The target is the CRISPR system Cms protein Csm2 from an unclassified Thermosipho, and the sequence used may be just one domain of it.

Target sequence: MHDKKTKDTSSLVKGILERISSLDSLAYYKMEDLISDAEKFGEHLSKNFKANQIRKFHSYISKFWQKFISNKMKYENDQEKFKEDILDELSFVKVYLAYQAGRTKSDVYKDFEKIIGKAIDKVKTSKDFETFKKFYDAILAYHKYYGGKD

Starting binder, a 67-residue minibinder: SEEEEAEQERNAEILIPIMRELVRRYRAGTGPNAITRAQLQRVVAMFADDIRELLESAQRRIARILQ

Folding the sequences together gives this model.
Amino acid sequence: MHDKKTKDTSSLVKGILERISSLDSLAYYKMEDLISDAEKFGEHLSKNFKANQIRKFHSYISKFWQKFISNKMKYENDQEKFKEDILDELSFVKVYLAYQAGRTKSDVYKDFEKIIGKAIDKVKTSKDFETFKKFYDAILAYHKYYGGKD
Amino acid sequence: SEEEEAEQERNAEILIPIMRELVRRYRAGTGPNAITRAQLQRVVAMFADDIRELLESAQRRIARILQ
């Protein structure tokens, strides 16, 4: 008899991963699907995922977002600069997150890494990064909404 | 403990290839996958606490062996 928790987790996470994987880039993520997925995933995380576990990762994402917003016109008009300042840094923090997921026994942390890592893979342009931030923020908001701990 | 040391050994097996690849990309100097010195420094800083933890674990193991 299979573990119901593992089977249910795999189904939800797998479905979101498949949707994201099918996108040409993240900006194609329809907002209604993005919000629905973020709510379901945020609730999934709320049971066993503590926001403090990603404090360092979150601070890097916040730093990248602030840099992006402060220079939005530049990055929208210069893809090479956007790659150097944002995309390369995202790839580094993705590797960091994968390392943390690899060293933990927490299934929900591994799920977080899978979902966020796949989303980062789909960030190519400034519009993709805006969509990423919406998805990321929505997940954390619903995590808190459903009683997730810090 | 022996369990903690085994866990850190597994962590090192994951982290070392990551660091080796980053150094390789830095040494490439140019090209699509090359990284700058500043980028390498920032990535190493991301892992600083994890690297320190591994080194401390190795030191404790060596001290125990020498006992």
């Amino acid at each position: 008899m299979h573990d119901k928790k593992t089977k249910d987790t795999s189904s939800l996470v797998k479905g979101i991963l498949e949707r994201i994987s099918s996108l040409d880039s993240l900006a194609y993520y329809k907002m209604e699907d993005l919000i629905s997925d973020a709510e379901k995933f945020g609730e999934h995380l709320s049971k066993n995922f503590k926001a403090n576990q990603i404090r360092k990762f979150h601070s890097y994402i916040s730093k990248f977002w602030q840099k992006f917003i402060s220079n939005k016109m530049k990055y929208e008009n210069d893809q090479e600069k956007f790659k150097e300042d944002i995309l390369d840094e995202l790839s580094f923090v993705k590797v960091y997150l994968a390392y943390q997921a690899g060293r933990t026994k927490s299934d929900v942390y591994k799920d977080f890494e899978k979902i966020i890592g796949k989303a980062i893979d789909k960030v190519k342009t400034s519009k993709d990064f805006e969509t990423f931030k919406k998805f990321y923020d929505a997940i954390l908001a619903y995590h808190k909404y459903y009683g997730g701990k810090d | 403990s022996e369990e903690e040391e085994a866990e850190q050994e597994r962590n090192a097996e994951i982290l070392i290839p990551i660091m080796r690849e980053l150094v390789r990309r830095y040494r490439a100097g140019t090209g699509p996958n090359a990284i700058t010195r500043a980028q390498l420094q920032r990535v190493v800083a991301m892992f600083a606490d994890d690297i320190r933890e591994l080194l401390e674990s190795a030191q404790r193991r060596i001290a125990r062996i020498l006992q």

The site is helical. Target residues Y60, F92, V93, V95, Y96 and Y99 form a largely hydrophobic surface, bordered by acidic E84, D88 and E89 and by K56, Q100, G102 and R103. The binder meets it with its first two helices and the loop between them. Every structure and outcome here is a computer prediction, and none has been measured.

## Trial 1: M46E and F47W

Q: What happens with M46E and F47W in the binder's second helix?

A: The variant is expected to be a much weaker binder than the start, and cannot be placed reliably on the target. Binder M46 originally rests against target Y60, F92 and V93, with a backbone hydrogen bond to K56, while F47 lies against V95, Y96 and Y99. Burying a charge or enlarging the ring could each disrupt this fit.

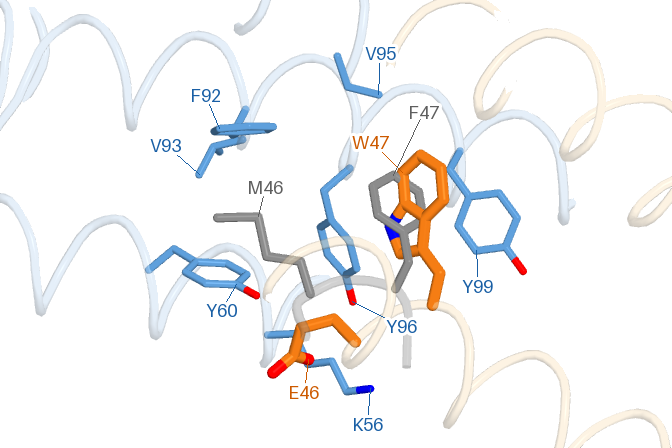
M46E and F47W near target K56, Y60, F92, Y96 and Y99, with old side chains gray, new ones orange and target residues blue. In every panel, a dashed line is a polar contact in that particular model; a bond that most other predictions lack is treated as absent in the text.

## Trial 2: I14M, L15V and A45D

Q: How do I14M and L15V in helix 1 fare alongside A45D in helix 2?

A: A much weaker binder is expected, with no dependable binding position. Binder I14 and L15 both normally contact target Y99, and A45 only grazes K56 and Y60. Disturbed packing around Y99 is plausible, but no single swap can be blamed.

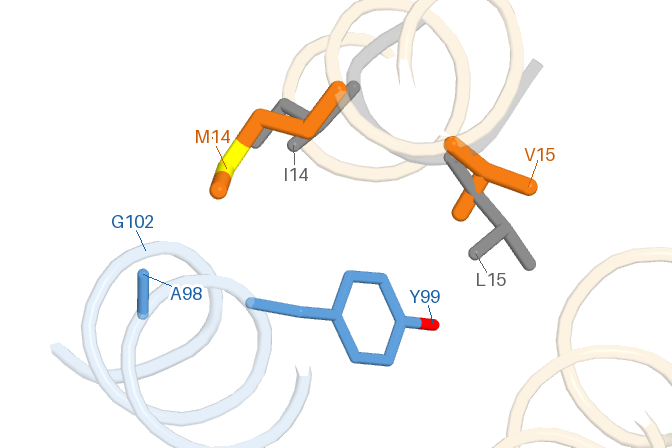
I14M and L15V beside target A98, Y99 and G102.

## Trial 3: D50E

Q: What does one extra carbon do in helix 2's D50E?

A: This is expected to be a stronger binder, and becomes the best design so far. Binder D50 touches target Y99, hydrogen-bonds to Q100 and forms a salt bridge with R103. E50 keeps all three, adds a salt bridge with K56, and both hydrogen-bonds to and lies against Y96. The longer reach seems to bring the same charge to more partners.

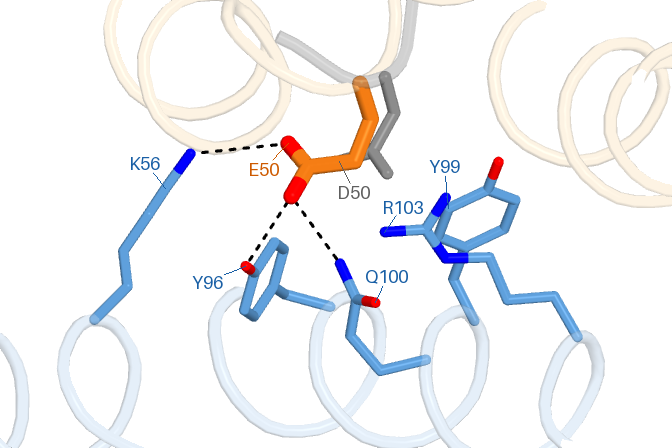
D50E among target K56, Y96, Y99, Q100 and R103.

## Trial 4: N11Y

Q: What comes of N11Y in helix 1?

A: The prediction is a much weaker binder. Binder N11 sits against target R103, and Y11 keeps that contact while adding a hydrogen bond to its backbone. A close approach between like charges, binder R10 and target K105, also disappears. These changes look favorable and do not explain the outcome.

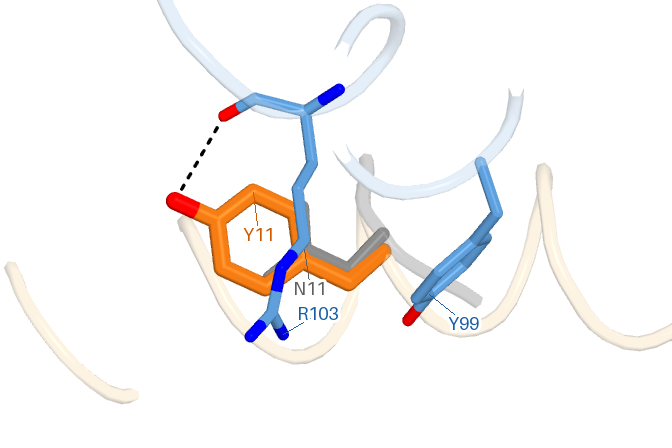
N11Y near target Y99 and R103.

## Trial 5: L22F

Q: How does L22F, further along helix 1, turn out?

A: A stronger binder is expected, and F22 joins E50 in the best design so far. Binder L22 makes no consistent target contact, whereas F22 reaches F92 and V95, probably covering more hydrophobic surface. Binder R10 again loses its proximity to target K105, though trial 4 shows that this alone guarantees nothing.

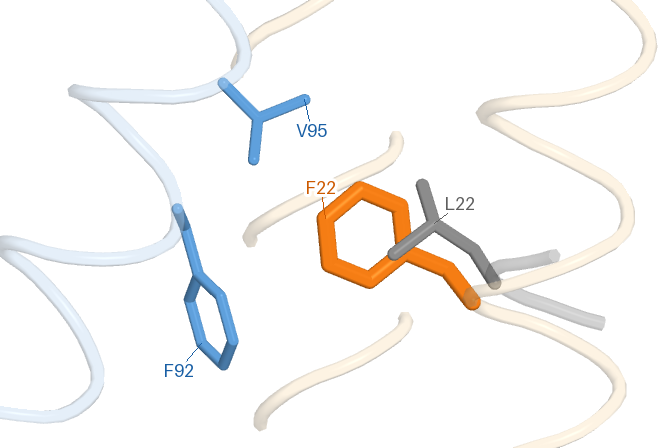
L22F with target F92 and V95.

## Trial 6: E13Q

Q: What if E13Q removes a charge from helix 1?

A: The variant is expected to bind about as well, and is not kept. Neither side chain engages the target consistently, so this charge appears to matter little.

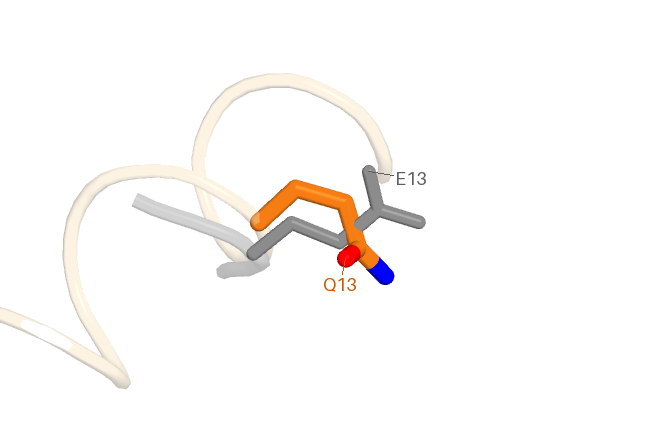
E13Q, with no target residue near enough to draw.

## Trial 7: E53Y

Q: What does E53Y do in helix 2?

A: Predicted binding is essentially unchanged, and E53 stays. Binder E53 forms a salt bridge with target R103, while Y53 finds no lasting partner. That bridge appears dispensable here.

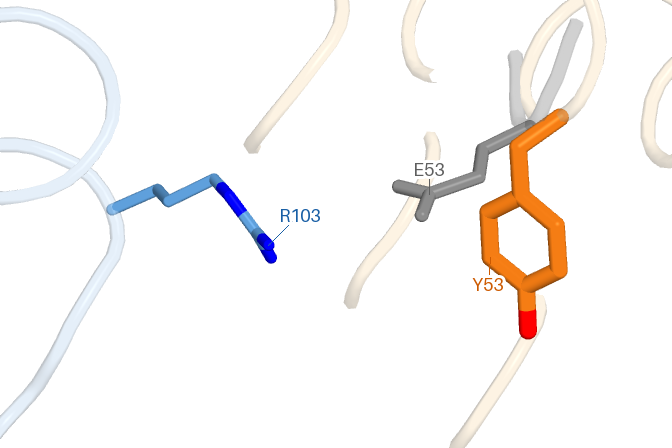
E53Y near target R103.

## Trial 8: F47A

Q: What follows when F47A trims a helix 2 ring to a methyl group?

A: It is expected to be a much weaker binder, with an uncertain position on the target. Alanine presumably cannot fill the space that binder F47 occupies against target V95, Y96 and Y99. This lone swap marks F47 as a likely anchor.

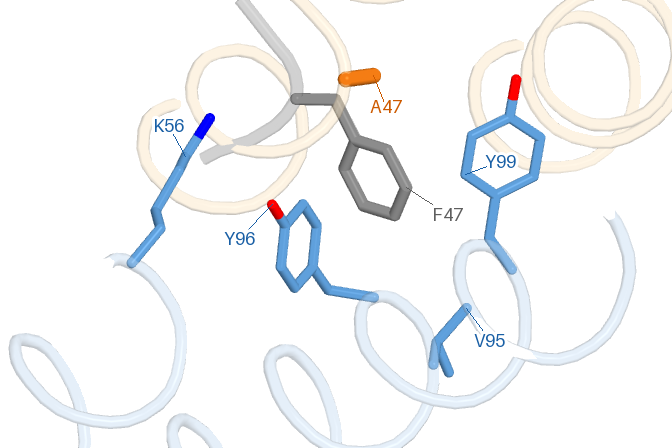
F47A, laid onto the earlier design's pose, with target K56, V95, Y96 and Y99.

## Trial 9: L15H

Q: How does histidine fare in helix 1, as L15H?

A: It yields what is expected to be a much weaker binder. Binder H15 touches target Y99 just as L15 does, so the contacts offer no explanation. A flat, polar ring may suit this spot less well than leucine's branched hydrocarbon.

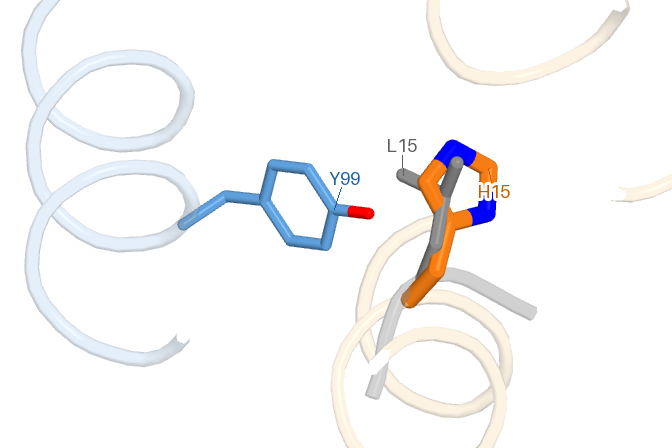
L15H beside target Y99.

## Trial 10: L15W and V43A

Q: What about L15W in helix 1 with V43A in helix 2?

A: Together they are expected to make a much weaker binder. Binder positions 15 and 43 still touch target Y99 and F92, respectively. However, binder I18 loses Y99, F47 loses V95, and E50 no longer rests against Y96. Binder N11 gains contact with Y99 and Q39 a hydrogen bond to E84's backbone, apparently too little compensation. Either size change could be unsettling the packing.

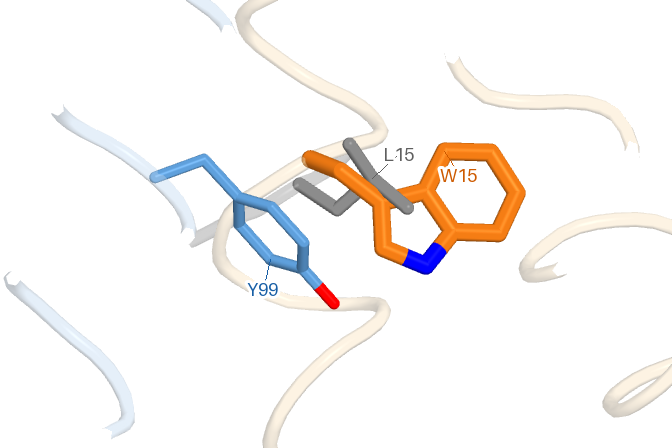
L15W beside target Y99.

## Trial 11: L15E

Q: What happens when L15E puts an acid in helix 1?

A: Here too a much weaker binder is expected. Binder E15 retains leucine's contact with target Y99 and adds a hydrogen bond to it, which may not repay the cost of partly burying a charge. Every variant at this position fares poorly, suggesting that both leucine's shape and its hydrophobicity matter.

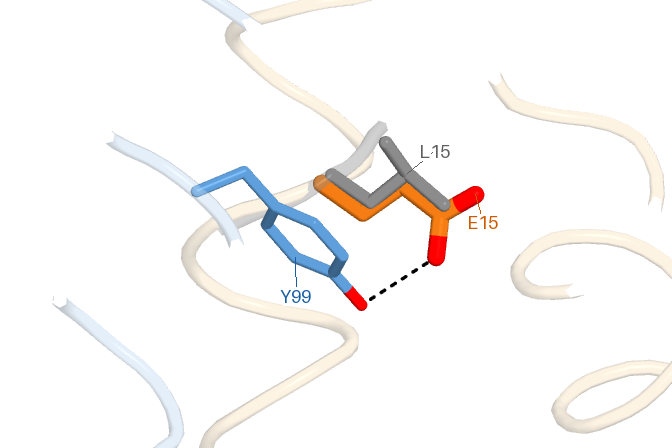
L15E beside target Y99.

## Trial 12: N11Y, Q39R and A45F

Q: How does N11Y combine with helix 2's Q39R and A45F?

A: The combination is expected to be a much weaker binder. Binder Q39 hydrogen-bonds to target D88 and touches F92. R39 keeps F92, forms salt bridges with D88 and E89, and hydrogen-bonds to E84's backbone. Binder Y11 again bonds to R103's backbone, and F45 merely brushes Y60. Meanwhile, binder I35 loses F92 and R42 loses its packing against E89. Since N11Y fares poorly alone, the arginine's own effect is unclear.

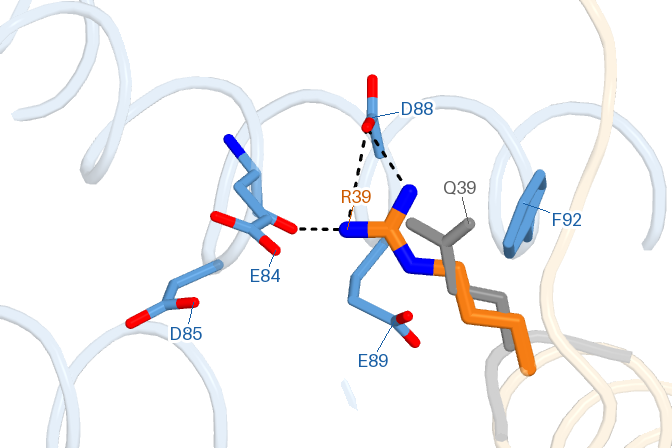
Q39R among target E84, D85, D88, E89 and F92.

## Trial 13: A45Q

Q: What does A45Q do by itself in helix 2?

A: Expected binding stays about level, so A45 remains. Binder A45 grazes target K56 and Y60, and Q45 grazes only Y60. This edge position seems to accept glutamine without benefiting from it.

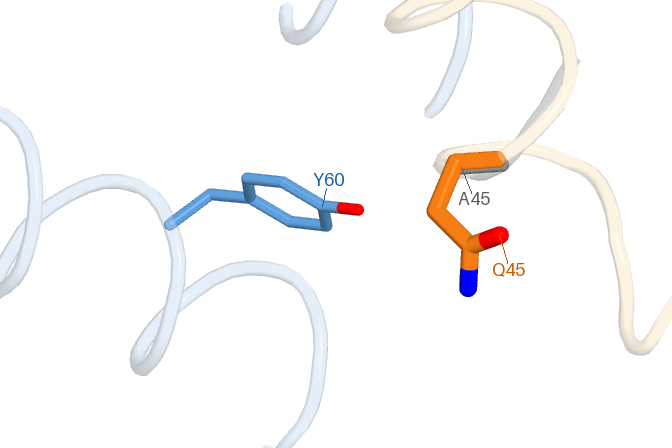
A45Q near target Y60.

## Trial 14: I35F and E50L

Q: What is the effect of I35F in the loop with E50L in helix 2?

A: The pair is expected to give a much weaker binder, and no trustworthy arrangement emerges. Binder I35 normally touches target F92. Leucine cannot reproduce E50's salt bridge with K56 or its hydrogen bonds to Y96 and Q100. That is a plausible cause, though a bulkier loop residue may also contribute.

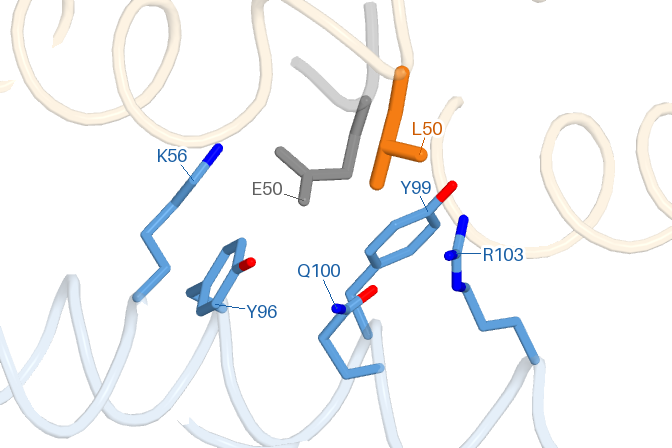
E50L among target K56, Y96, Y99, Q100 and R103.

## Trial 15: E21D, F22L and E50D

Q: What if helix 1's E21D accompanies the reversals F22L and E50D?

A: A much weaker binder is the expected result. Binder L22 gives up target F92 and V95. D50 pairs with R103 and retains Y99 and Q100, but loses K56 and Y96. Position 21 stays out of regular contact. This agrees with trials 3 and 5.

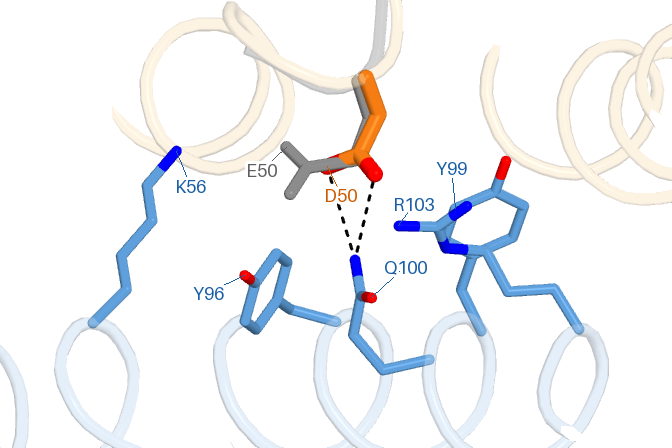
E50D among target K56, Y96, Y99, Q100 and R103.

## Trial 16: I14L and S57A

Q: How do I14L in helix 1 and S57A in helix 3 perform?

A: They are expected to make a stronger binder, and both enter the best design so far. Binder I14 contacts only target Y99, while L14 also reaches G102 and R103. Position 57 has no regular target contact, but alanine may stabilize its helix. Either swap could account for the gain.

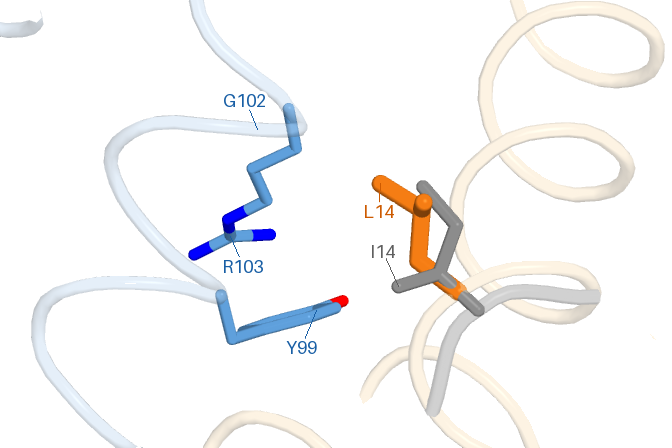
I14L with target Y99, G102 and R103.

## Trial 17: R25P and A48D

Q: What do R25P in helix 1 and A48D in helix 2 bring?

A: This is expected to be a much weaker binder, whose placement is unresolved. Binder R25 only skims target F92, and A48 skims K56. Proline can break a helix and aspartate favors helices less than alanine, so the binder's fold may suffer.

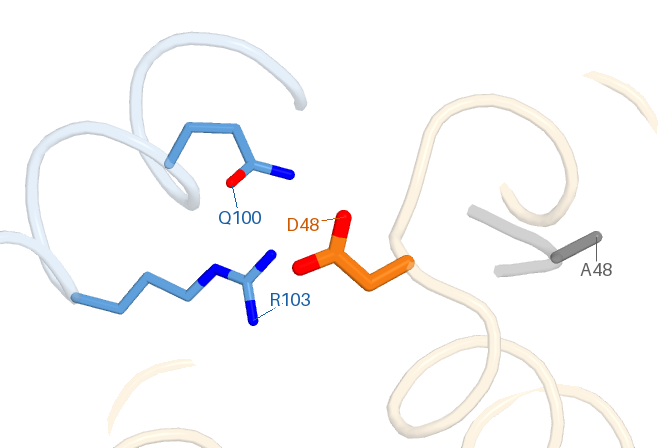
A48D, laid onto the earlier design's pose, with target Q100 and R103.

## Trial 18: N11Y and E53W

Q: With L14 in place, how does N11Y fare alongside helix 2's E53W?

A: A weaker binder is expected. Binder Y11 extends from target R103 to Y99 and G102, hydrogen-bonding to Y99's backbone, while L14 loses all three residues. Tyrosine seems to displace its neighbor. Binder W53 trades the R103 salt bridge for a glancing touch. New hydrogen bonds from binder Q8 and Q39, to the backbones of target R103 and E84 respectively, apparently do not compensate.

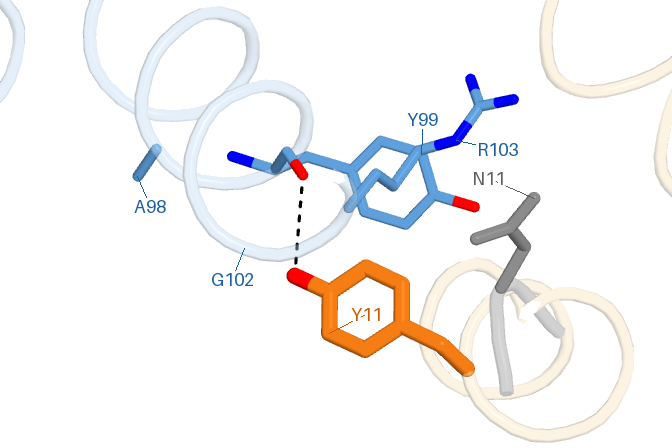
N11Y near target A98, Y99, G102 and R103.

## Trial 19: E21N, R24A and L55S

Q: What happens with E21N and R24A in helix 1, plus L55S in a loop?

A: The variant is expected to be a stronger binder, and all three swaps are kept. None of these positions contacts the target consistently before or after, so the interface does not explain the gain. An effect on the binder's own fold is possible.

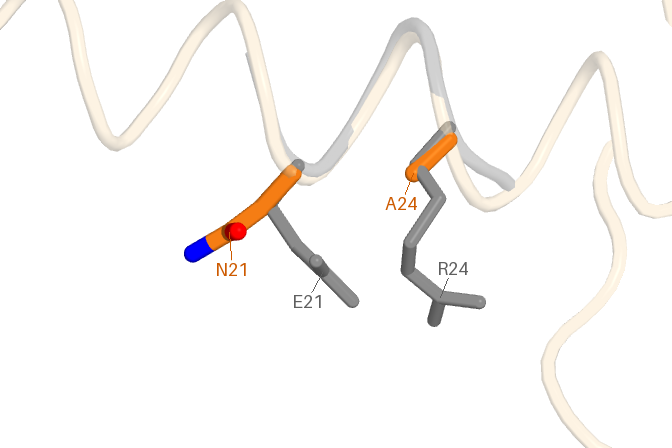
E21N and R24A, with no target residue near enough to draw.

## The resulting design

The best design overall comes from trial 19 and carries I14L, E21N, L22F, R24A, D50E, L55S and S57A. It is expected to be a much stronger binder than the start, and its interface is predicted with confidence.

Final sequence: SEEEEAEQERNAELLIPIMRNFVARYRAGTGPNAITRAQLQRVVAMFADEIRELSEAAQRRIARILQ

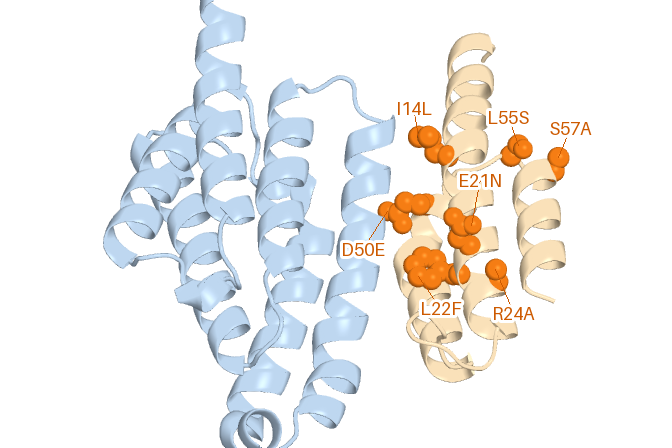
The final complex, with the target pale blue, the binder pale orange and side chains that differ from the start as orange spheres.

## What this target wants

The predictions favor closely fitted hydrophobic side chains over target F92, V95, Y96 and Y99. Binder F47 is a likely anchor, F22 extends the coverage, and L15 suits Y99 better than any replacement tried. Binder L14, I18, I35, V43 and M46 complete this surface, though their contributions are not isolated.

At the polar border, the predictions favor glutamate at binder position 50, long enough to reach target K56, Y96 and Q100. Binder Q39, R42 and D49 pair with target D88, E89 and K56, respectively, while positions 13, 45 and 53 each tolerate a swap.

The predictions argue against shrinking F47, placing histidine or glutamate at position 15, or putting tyrosine at 11. Burying a charge at 46 and adding proline to helix 1 also look risky, though both appear only in combinations. An added hydrogen bond or salt bridge is not enough by itself to improve predicted binding.